The starting design is a 94-residue helical minibinder that rests its first and third helices against a DUF3572 domain-containing protein from unclassified Rhodospirillaceae.

Target sequence: MPFLHLPTKTQRDEAETLALNIASFLFSEDERLATFLGTTGIDGSDLKRTLATTDVQIGILEYLLSREDFLLEFCELNNIDPEYPKTAATILSGERPNW

Starting binder sequence: NKRLRLFQKVQRKALKGMRDMLKEFAESDDPDDEEVKRSLMSKFLEFFANILKEVIEEDDDDDVDEDVIEEIIQMLIEIAHVFFLLLFLSDSSQ

In silico complex, binder last:
């Protein structure tokens, strides 16, 4: 069972920082940005308003998880355990597991 | 590792600053106004200048070499470029 407790403030802060770091990775190269916008259907003009919201940050994490090529590249560049983005998405959801 | 911890500390601060500026932008009355965008970019660049000033002053007594500082500057430039792109994405994808 991966979670027995509600996420702490520190865990949420770290997960948000990861989501923002992923956003920086996705947006820093034209091809990655174009693929993200095309796949998610998000209007790029909305991101300046919505990137700070938990819902969009969860969506960014889930998008990275759906793109194994970007996931592995990002995690290697940042020296991050490839399992952590999934954990971060769960933390930002703030939901207790249903079991 | 002191170098990695410093880099990650600065990165976290810069990314959170970008988030805070975007939240301020989302609360503005006219988010596509060029004056609003320019003001936010100016505030963001000043914020980054302050971060770099703290890094240089805080690590004067530490053995932080030019390579670490250069990596931090490059990372800040990349985040600033992302912030600029977010402000410009009002009308098209790339």
């Amino acid at each position: 069972m991966p979670f027995l407790h509600l996420p702490t403030k520190t865990q949420r802060d770290e997960a948000e920082t990861l989501a923002l770091n992923i956003a920086s990775f996705l947006f820093s190269e034209d091809e990655r940005l174009a693929t993200f916008l095309g796949t998610t259907g998000i209007d790029g003009s909305d991101l300046k308003r919505t990137l700070a919201t938990t819902d969009v940050q969860i969506g960014i994490l889930e998008y990275l998880l759906s793109r194994e090529d970007f996931l592995l590249e990002f995690c290697e560049l940042n020296n991050i355990d490839p399992e952590y983005p999934k954990t971060a998405a769960t933390i930002l959801s703030g939901e207790r597991p249903n079991w | 590792n002191k170098r990695l911890r410093l880099f990650q500390k600065v990165q976290r601060k810069a990314l959170k600053g970008m988030r805070d500026m975007l939240k301020e932008f989302a609360e503005s009355d006219d988010p596509d106004d060029e004056e609003v965008k320019r003001s936010l970019m100016s505030k963001f660049l000043e914020f980054f200048a302050n971060i770099l000033k703290e890094v240089i002053e805080e690590d004067d007594d530490d053995d932080v070499d030019e390579d670490v500082i250069e990596e931090i500057i490059q990372m800040l430039i990349e985040i600033a470029h992302v912030f600029f792109l977010l402000l410009f994405l009002s009308d098209s994808s790339q």

On the binder's first helix, Gln11 hydrogen bonds to target Asn21, while Lys16 and Arg19 form salt bridges with target Asp13 and Glu16. Binder Leu15 lies against target Leu20, and Leu22 against target Lys48 and Leu51. From the third helix, Val82 and Leu86 meet target Phe27.

Every structure and effect here comes from a prediction model, with no binding measured. Each step makes substitutions in the reference, the best binder so far.

What does p.Arg19Leu/p.Phe25Leu do to the first helix? Predicted affinity decreases sharply, and the model cannot place the binder reliably. Arg19 paired with target Glu16, and Phe25 lay against target Lys48. Leucine cannot form a salt bridge, so leaving Glu16 without a partner is a plausible cost, though the two substitutions cannot be separated.

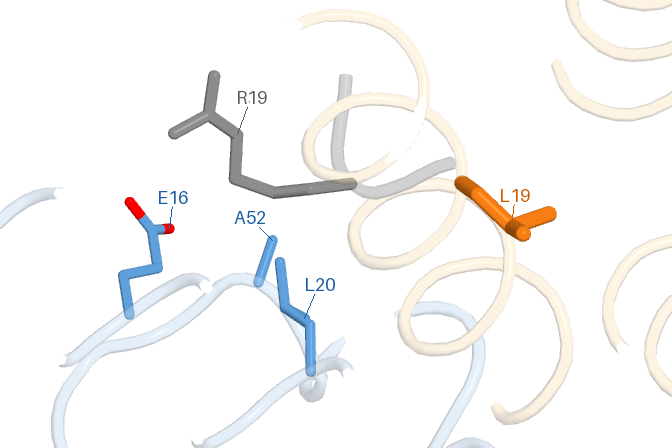
Close-up of p.Arg19Leu laid onto the earlier pose by target Glu16, Leu20 and Ala52, with the old side chain gray, the new one orange and target residues blue. The close-ups each come from a single predicted structure, whose polar contacts are dashed; the text follows the consensus of the predictions, so the two can differ.

How does p.Leu22Tyr/p.Leu87Ile fare? It underperforms badly in silico, with no dependable pose. Leu22 sat against target Lys48 and Leu51, where a larger, hydroxyl-bearing ring may not fit. Leu87, on the third helix, only grazed target Lys48.

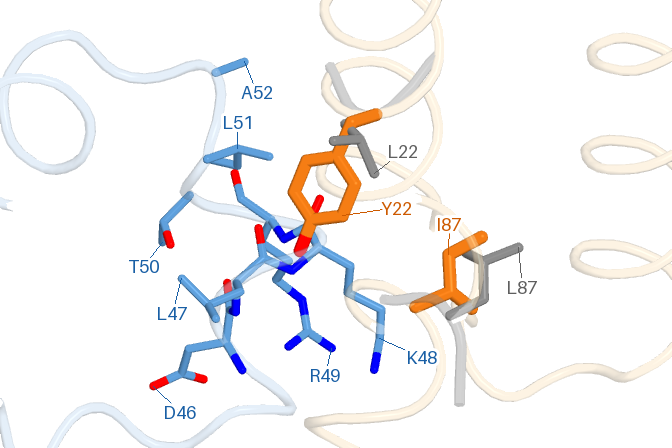
The p.Leu22Tyr/p.Leu87Ile variant on the earlier pose, near target Lys48 and Leu51.

What comes of p.Arg19Lys/p.Ile79Leu? The predicted effect is negative. Lys19 keeps the salt bridge to target Glu16 but lacks arginine's packing on target Leu20, and binder Lys16 loses its pairing with target Asp13. Either residue at position 79 just brushes target Ser24. Keeping the charge at 19 does not, in this pair, preserve the surrounding contacts.

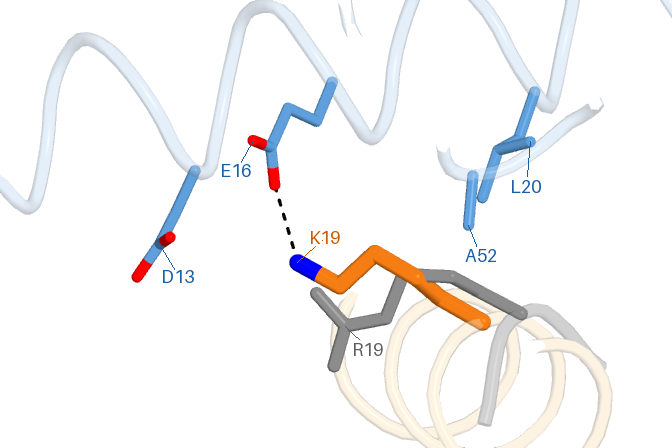
The p.Arg19Lys substitution with target Asp13, Glu16, Leu20 and Ala52.

And p.Ile79Leu/p.Leu87Phe, both on the third helix? This variant is far inferior by the score, and its placement is uncertain. Ile79 and Leu87 had only glancing contact with target Ser24 and Lys48, respectively, so the interface offers little explanation.

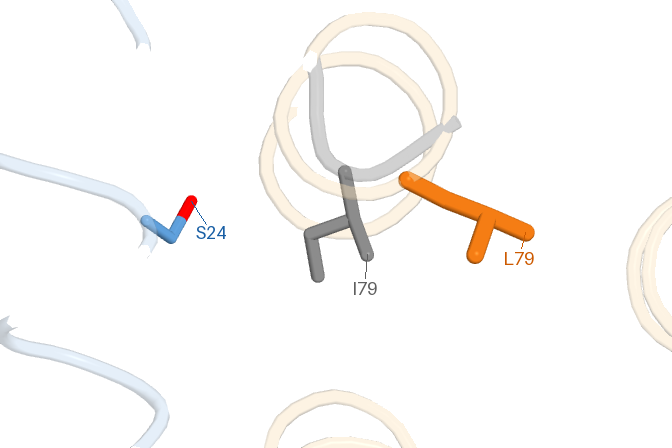
The p.Ile79Leu substitution on the earlier pose, beside target Ser24.

What happens with p.Arg12Phe/p.Gln94Lys? Predicted affinity falls steeply, and no reliable complex emerges. Arg12 rested on target Thr17, in an acidic stretch that may suit a flexible cation better than an aromatic ring. Gln94, at the end of the binder, had no lasting contact.

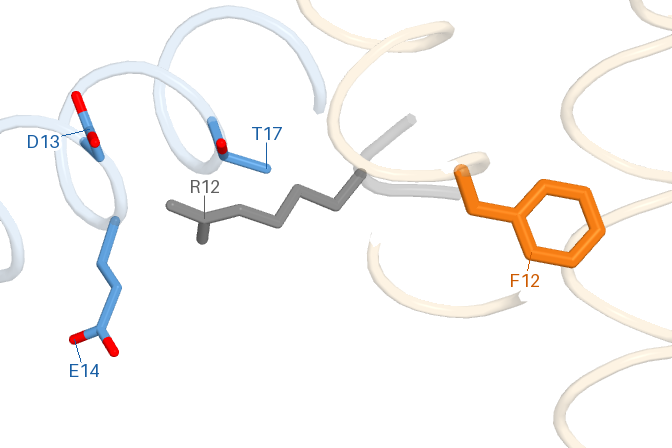
The p.Arg12Phe substitution on the earlier pose, with target Asp13, Glu14 and Thr17.

How does p.Arg12Leu/p.Ser90Phe compare with the reference? It too underperforms heavily, without a trustworthy pose. Ser90, in the binder's tail, lightly touched target Ser45 and Lys48. Two different hydrophobic replacements for Arg12 have now fared poorly, which hints that its charge matters, although neither came alone.

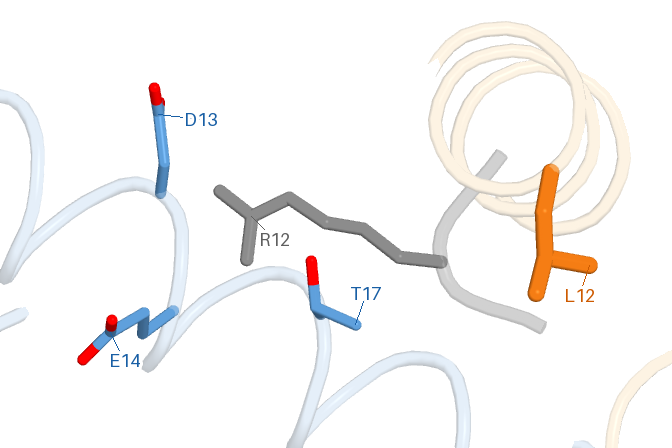
The p.Arg12Leu substitution on the earlier pose, with target Asp13, Glu14 and Thr17.

What is the effect of p.Gln11Lys/p.Phe25Leu? Predicted affinity increases, and this becomes the reference. Lys11 keeps glutamine's hydrogen bond to target Asn21, packs against that residue and also bonds to target Asn78. A long side chain ending in a hydrogen bond donor seems well suited to these amides. Leu25 maintains the contact with target Lys48, while binder Asp32 gains a salt bridge to target Arg49 and Leu86 reaches target Leu51. Leucine at 25 is evidently acceptable here, which points suspicion for the first step toward position 19.

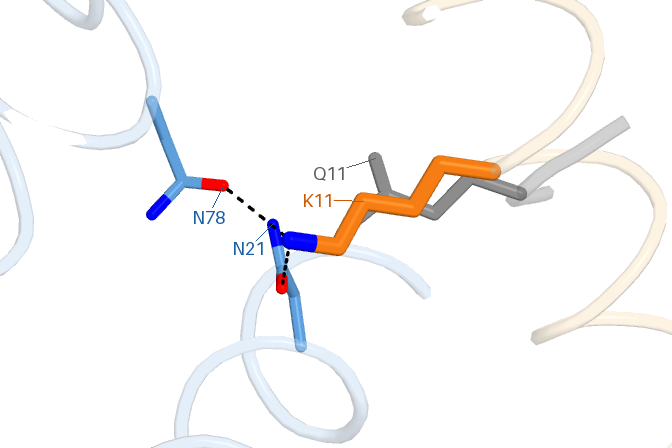
The p.Gln11Lys substitution with target Asn21 and Asn78.

Where does p.Gln8Val/p.Lys16Asn lead? The predicted effect is strongly negative, and the model settles on no firm pose. Asparagine is neutral and short, so it cannot reproduce the Lys16 salt bridge to target Asp13. Gln8 only skimmed target Asn78 and Asn79, but its replacement may contribute too.

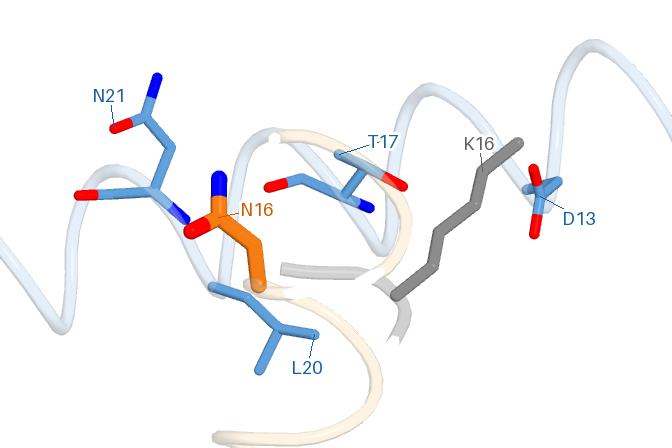
The p.Lys16Asn substitution on the earlier pose, with target Asp13, Thr17, Leu20 and Asn21.

What about p.Leu4Ile/p.Leu87Phe? It is inferior by the score. Ile4 gives up leucine's packing on target Asn79, and Phe87 finds no steady contact. Some packing appears elsewhere, including binder Leu85 on target Phe27, but the Asp32 bridge to target Arg49 and the Leu22 contact with target Lys48 disappear. Those losses may outweigh the gains.

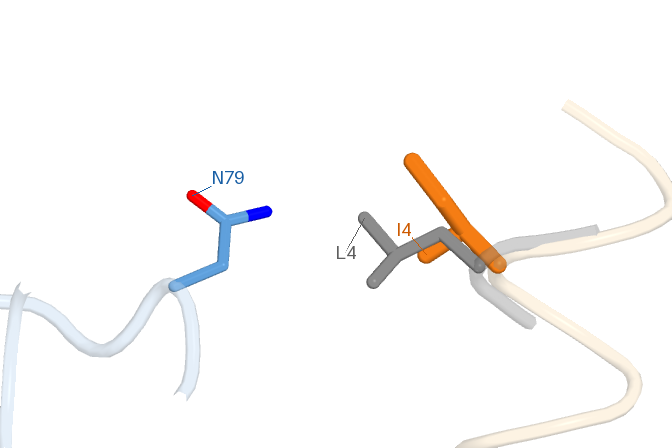
The p.Leu4Ile substitution beside target Asn79.

How does the binder respond to p.Lys16Arg/p.Ser92Pro? It outperforms the reference in silico, and both substitutions carry forward. In place of lysine's salt bridge to target Asp13, Arg16 packs on that residue and hydrogen bonds to target Thr17, as its broad guanidinium group allows. Position 92 stays clear of the target before and after. Arginine is the more visible explanation, though proline could help by stiffening the tail.

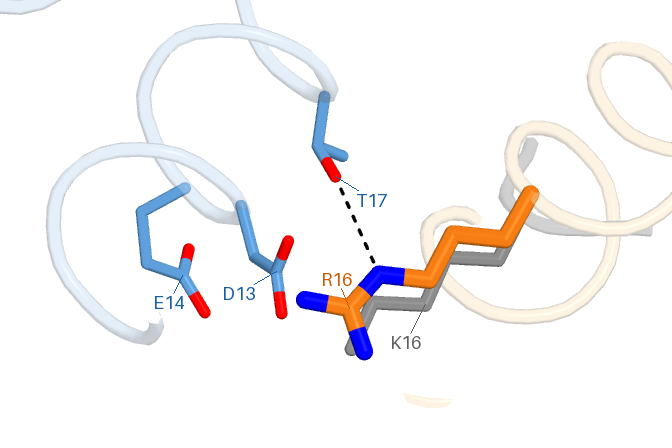
The p.Lys16Arg substitution with target Asp13, Glu14 and Thr17.

What does p.Phe83Leu/p.Leu86Ala change? Predicted affinity is essentially unchanged, and the reference stays. Ala86 loses leucine's contacts with target Phe27 and Leu51, but still touches target Leu47 and adds a backbone-to-backbone hydrogen bond with target Lys48. That bond, and a new bridge from binder Arg19 to target Asp13, may compensate. Neither residue at 83 engages the target.

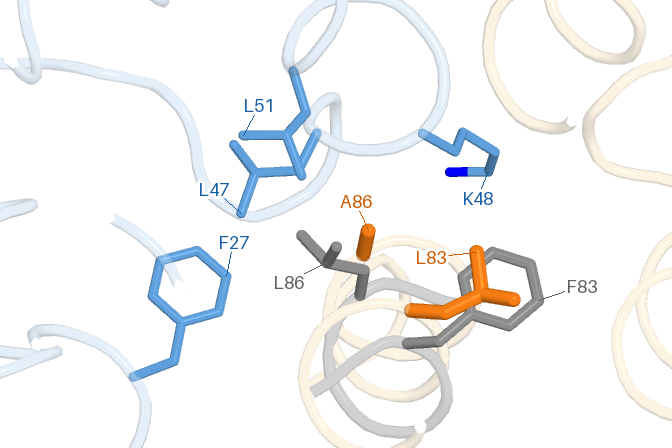
The p.Phe83Leu/p.Leu86Ala variant with target Phe27, Leu47, Lys48 and Leu51.

What follows from p.Met18Gln/p.Leu22Ile? The predicted effect is strongly negative. The pose shifts, with Ile22 against target Leu20 and Ala52 instead of Lys48 and Leu51, and binder Lys11 loses its hydrogen bonds to target Asn21 and Asn78. Gln18 merely grazes target Leu20, where methionine made no steady contact. Isoleucine branches closer to the backbone than leucine, so shape may matter at 22.

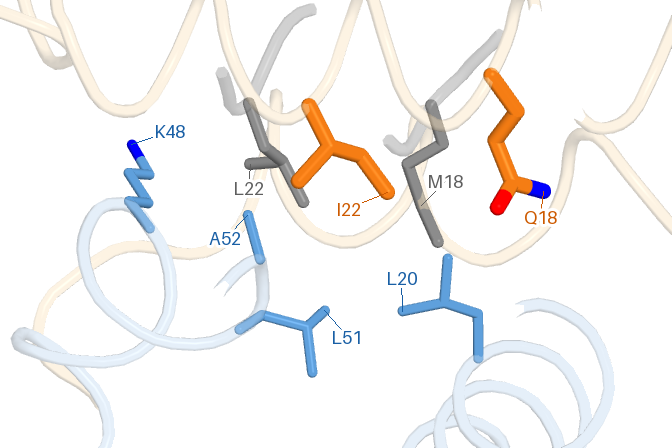
The p.Met18Gln/p.Leu22Ile variant with target Leu20, Lys48, Leu51 and Ala52.

How does p.Leu22Tyr/p.Leu25His turn out? It is far inferior by the score and yields no convincing pose. Both leucines lay against target Lys48, and Leu22 also met target Leu51. Polar rings may be poor substitutes in this packing. Every variant replacing Leu22 has fared badly, albeit always with a second substitution.

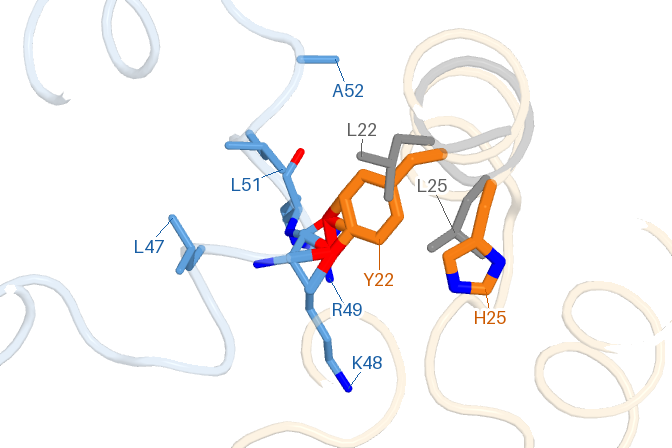
The p.Leu22Tyr/p.Leu25His variant with target Leu47, Lys48, Arg49 and Leu51.

What does the model make of p.Arg19Leu/p.Asp32Trp? Predicted affinity drops markedly, and the binder's position is unresolved. The pair removes charged partners on both sides of the site: Arg19 for target Glu16, and the loop residue Asp32 for target Lys48 and Arg49. Neither hydrophobic replacement can restore those salt bridges.

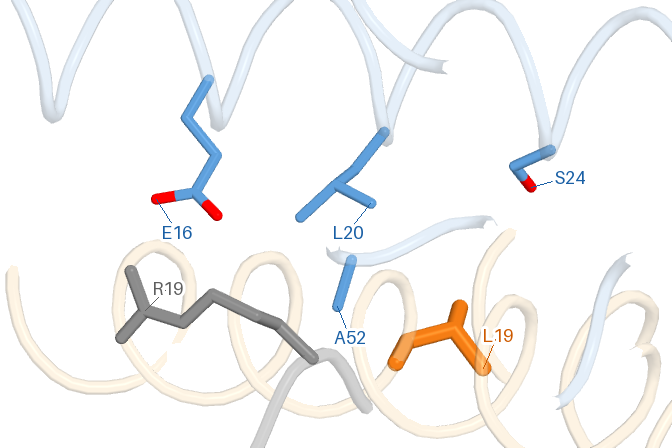
The p.Arg19Leu substitution on the earlier pose, with target Glu16, Leu20 and Ala52.

And p.Arg16Gln/p.Asp32Asn? This variant underperforms by a wide margin, again with no reliable placement. Arg16 engaged target Asp13 and Thr17, and Asp32 paired with target Lys48 and Arg49. Amides can still hydrogen bond, so the result suggests that charge itself matters at one or both positions.

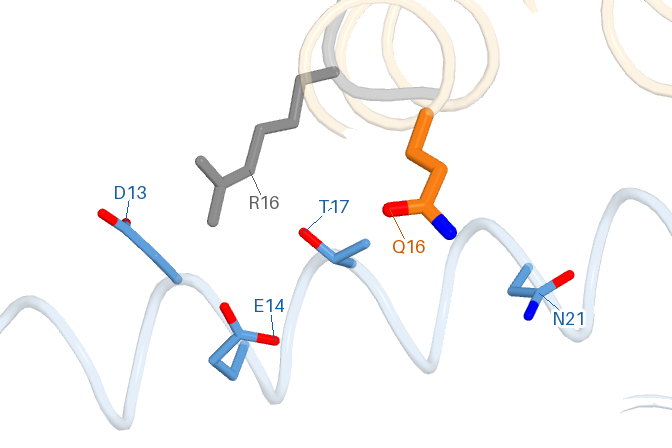
The p.Arg16Gln substitution on the earlier pose, with target Asp13, Glu14 and Thr17.

What results from p.Leu4Val/p.Leu87Lys? The predicted effect is heavily negative. Old and new residues alike barely reach the target, at Asn79 from position 4 and Lys48 from position 87. Binder Leu22 loses its packing on target Lys48, and new salt bridges elsewhere do not rescue the design. Lys87 may repel target Lys48, but the contacts do not clearly account for so large a drop.

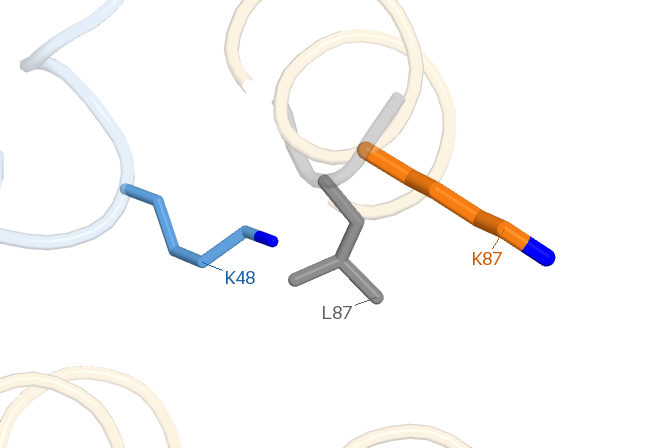
The p.Leu87Lys substitution beside target Lys48.

How does p.Gln8His/p.Ser90Gln perform? It is about level by the score and is not adopted. His8 brushes target Asn78, much as glutamine did, and Gln90 only skims target Ser45, where serine packed. Both positions seem peripheral enough to accept these polar replacements.

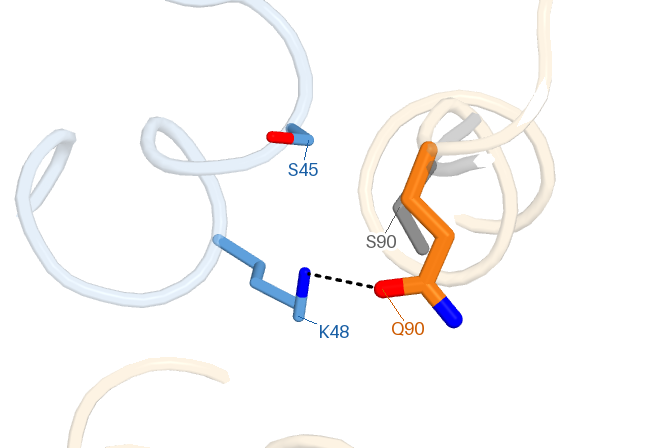
The p.Ser90Gln substitution with target Ser45 and Lys48.

What happens with p.Gln8Asn/p.Val82Ile? Predicted affinity decreases substantially. Asn8 loses glutamine's faint contact with target Asn78 and Asn79, while Ile82 packs on target Ser24 and Phe27 just as valine did. The extra carbon might crowd that spot, but the contacts leave the result largely unexplained.

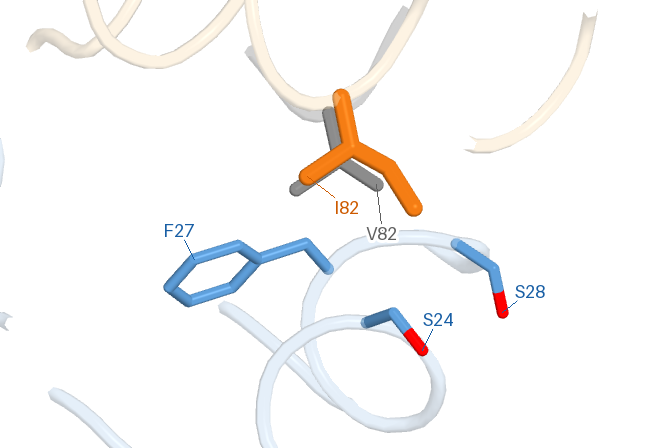
The p.Val82Ile substitution with target Ser24, Phe27 and Ser28.

What does p.Arg19Leu/p.Lys23Arg do? The predicted effect is positive, and this becomes the reference. Leu19 gives up the salt bridge but packs on target Glu16, Leu20 and Ala52. Arg23, one helical turn along, forms a bridge to target Glu16, where lysine had rested on target Ala52. Binder Arg16 now pairs with that glutamate too, and Leu15 replaces Arg12 against target Thr17. Leucine at 19 appeared in two poor variants, so the likely difference is that neighbors now take over the charge pairing.

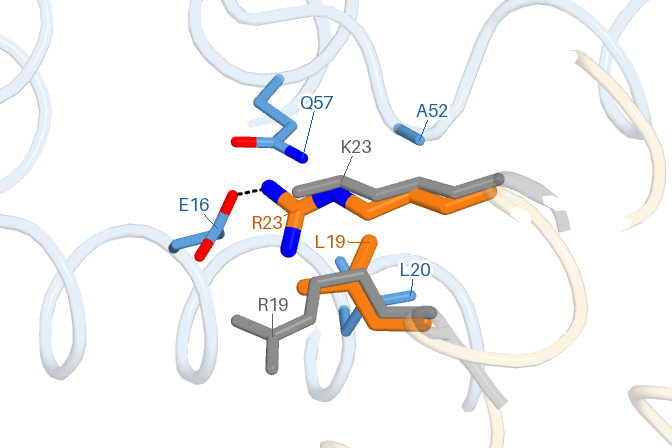
The p.Arg19Leu/p.Lys23Arg variant with target Glu16, Leu20, Ala52 and Gln57.

This design is the best overall. It carries p.Gln11Lys/p.Lys16Arg/p.Arg19Leu/p.Lys23Arg/p.Phe25Leu/p.Ser92Pro, has a confidently predicted interface and far outperforms the start in silico.

Final binder sequence: NKRLRLFQKVKRKALRGMLDMLRELAESDDPDDEEVKRSLMSKFLEFFANILKEVIEEDDDDDVDEDVIEEIIQMLIEIAHVFFLLLFLSDPSQ

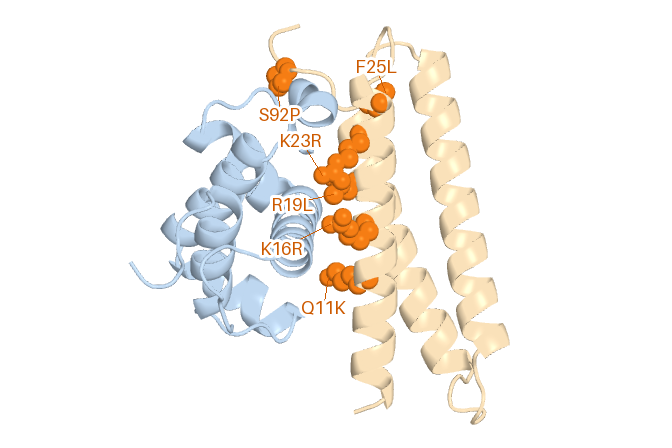
The whole final complex, with the target pale blue, the binder pale orange and side chains that differ from the start as orange spheres.

Against this target, the predictions favor a hydrophobic center flanked by matched charges. In the center, binder leucines at 15, 19, 22 and 25 cover target Leu20, Ala52, Leu51 and Lys48. Val82, Leu85 and Leu86 meet target Phe27, although alanine at 86 is tolerated in one pairing.

On the acidic side, the predictions favor arginines at binder positions 16 and 23 for target Asp13 and Glu16. On the basic side, they favor Asp32 for target Lys48 and Arg49. Lysine at binder position 11 supplies hydrogen bonds to target Asn21 and Asn78.

The binder changes they disfavor are neutral residues at 16 or 32, hydrophobic ones at 12, tyrosine or isoleucine at 22, and removing Arg19 without giving target Glu16 another partner. Even conservative swaps at 4, 79, 82 and 87 appear only in poorer variants. Since every substitution came paired with another, these preferences are inferences about combinations.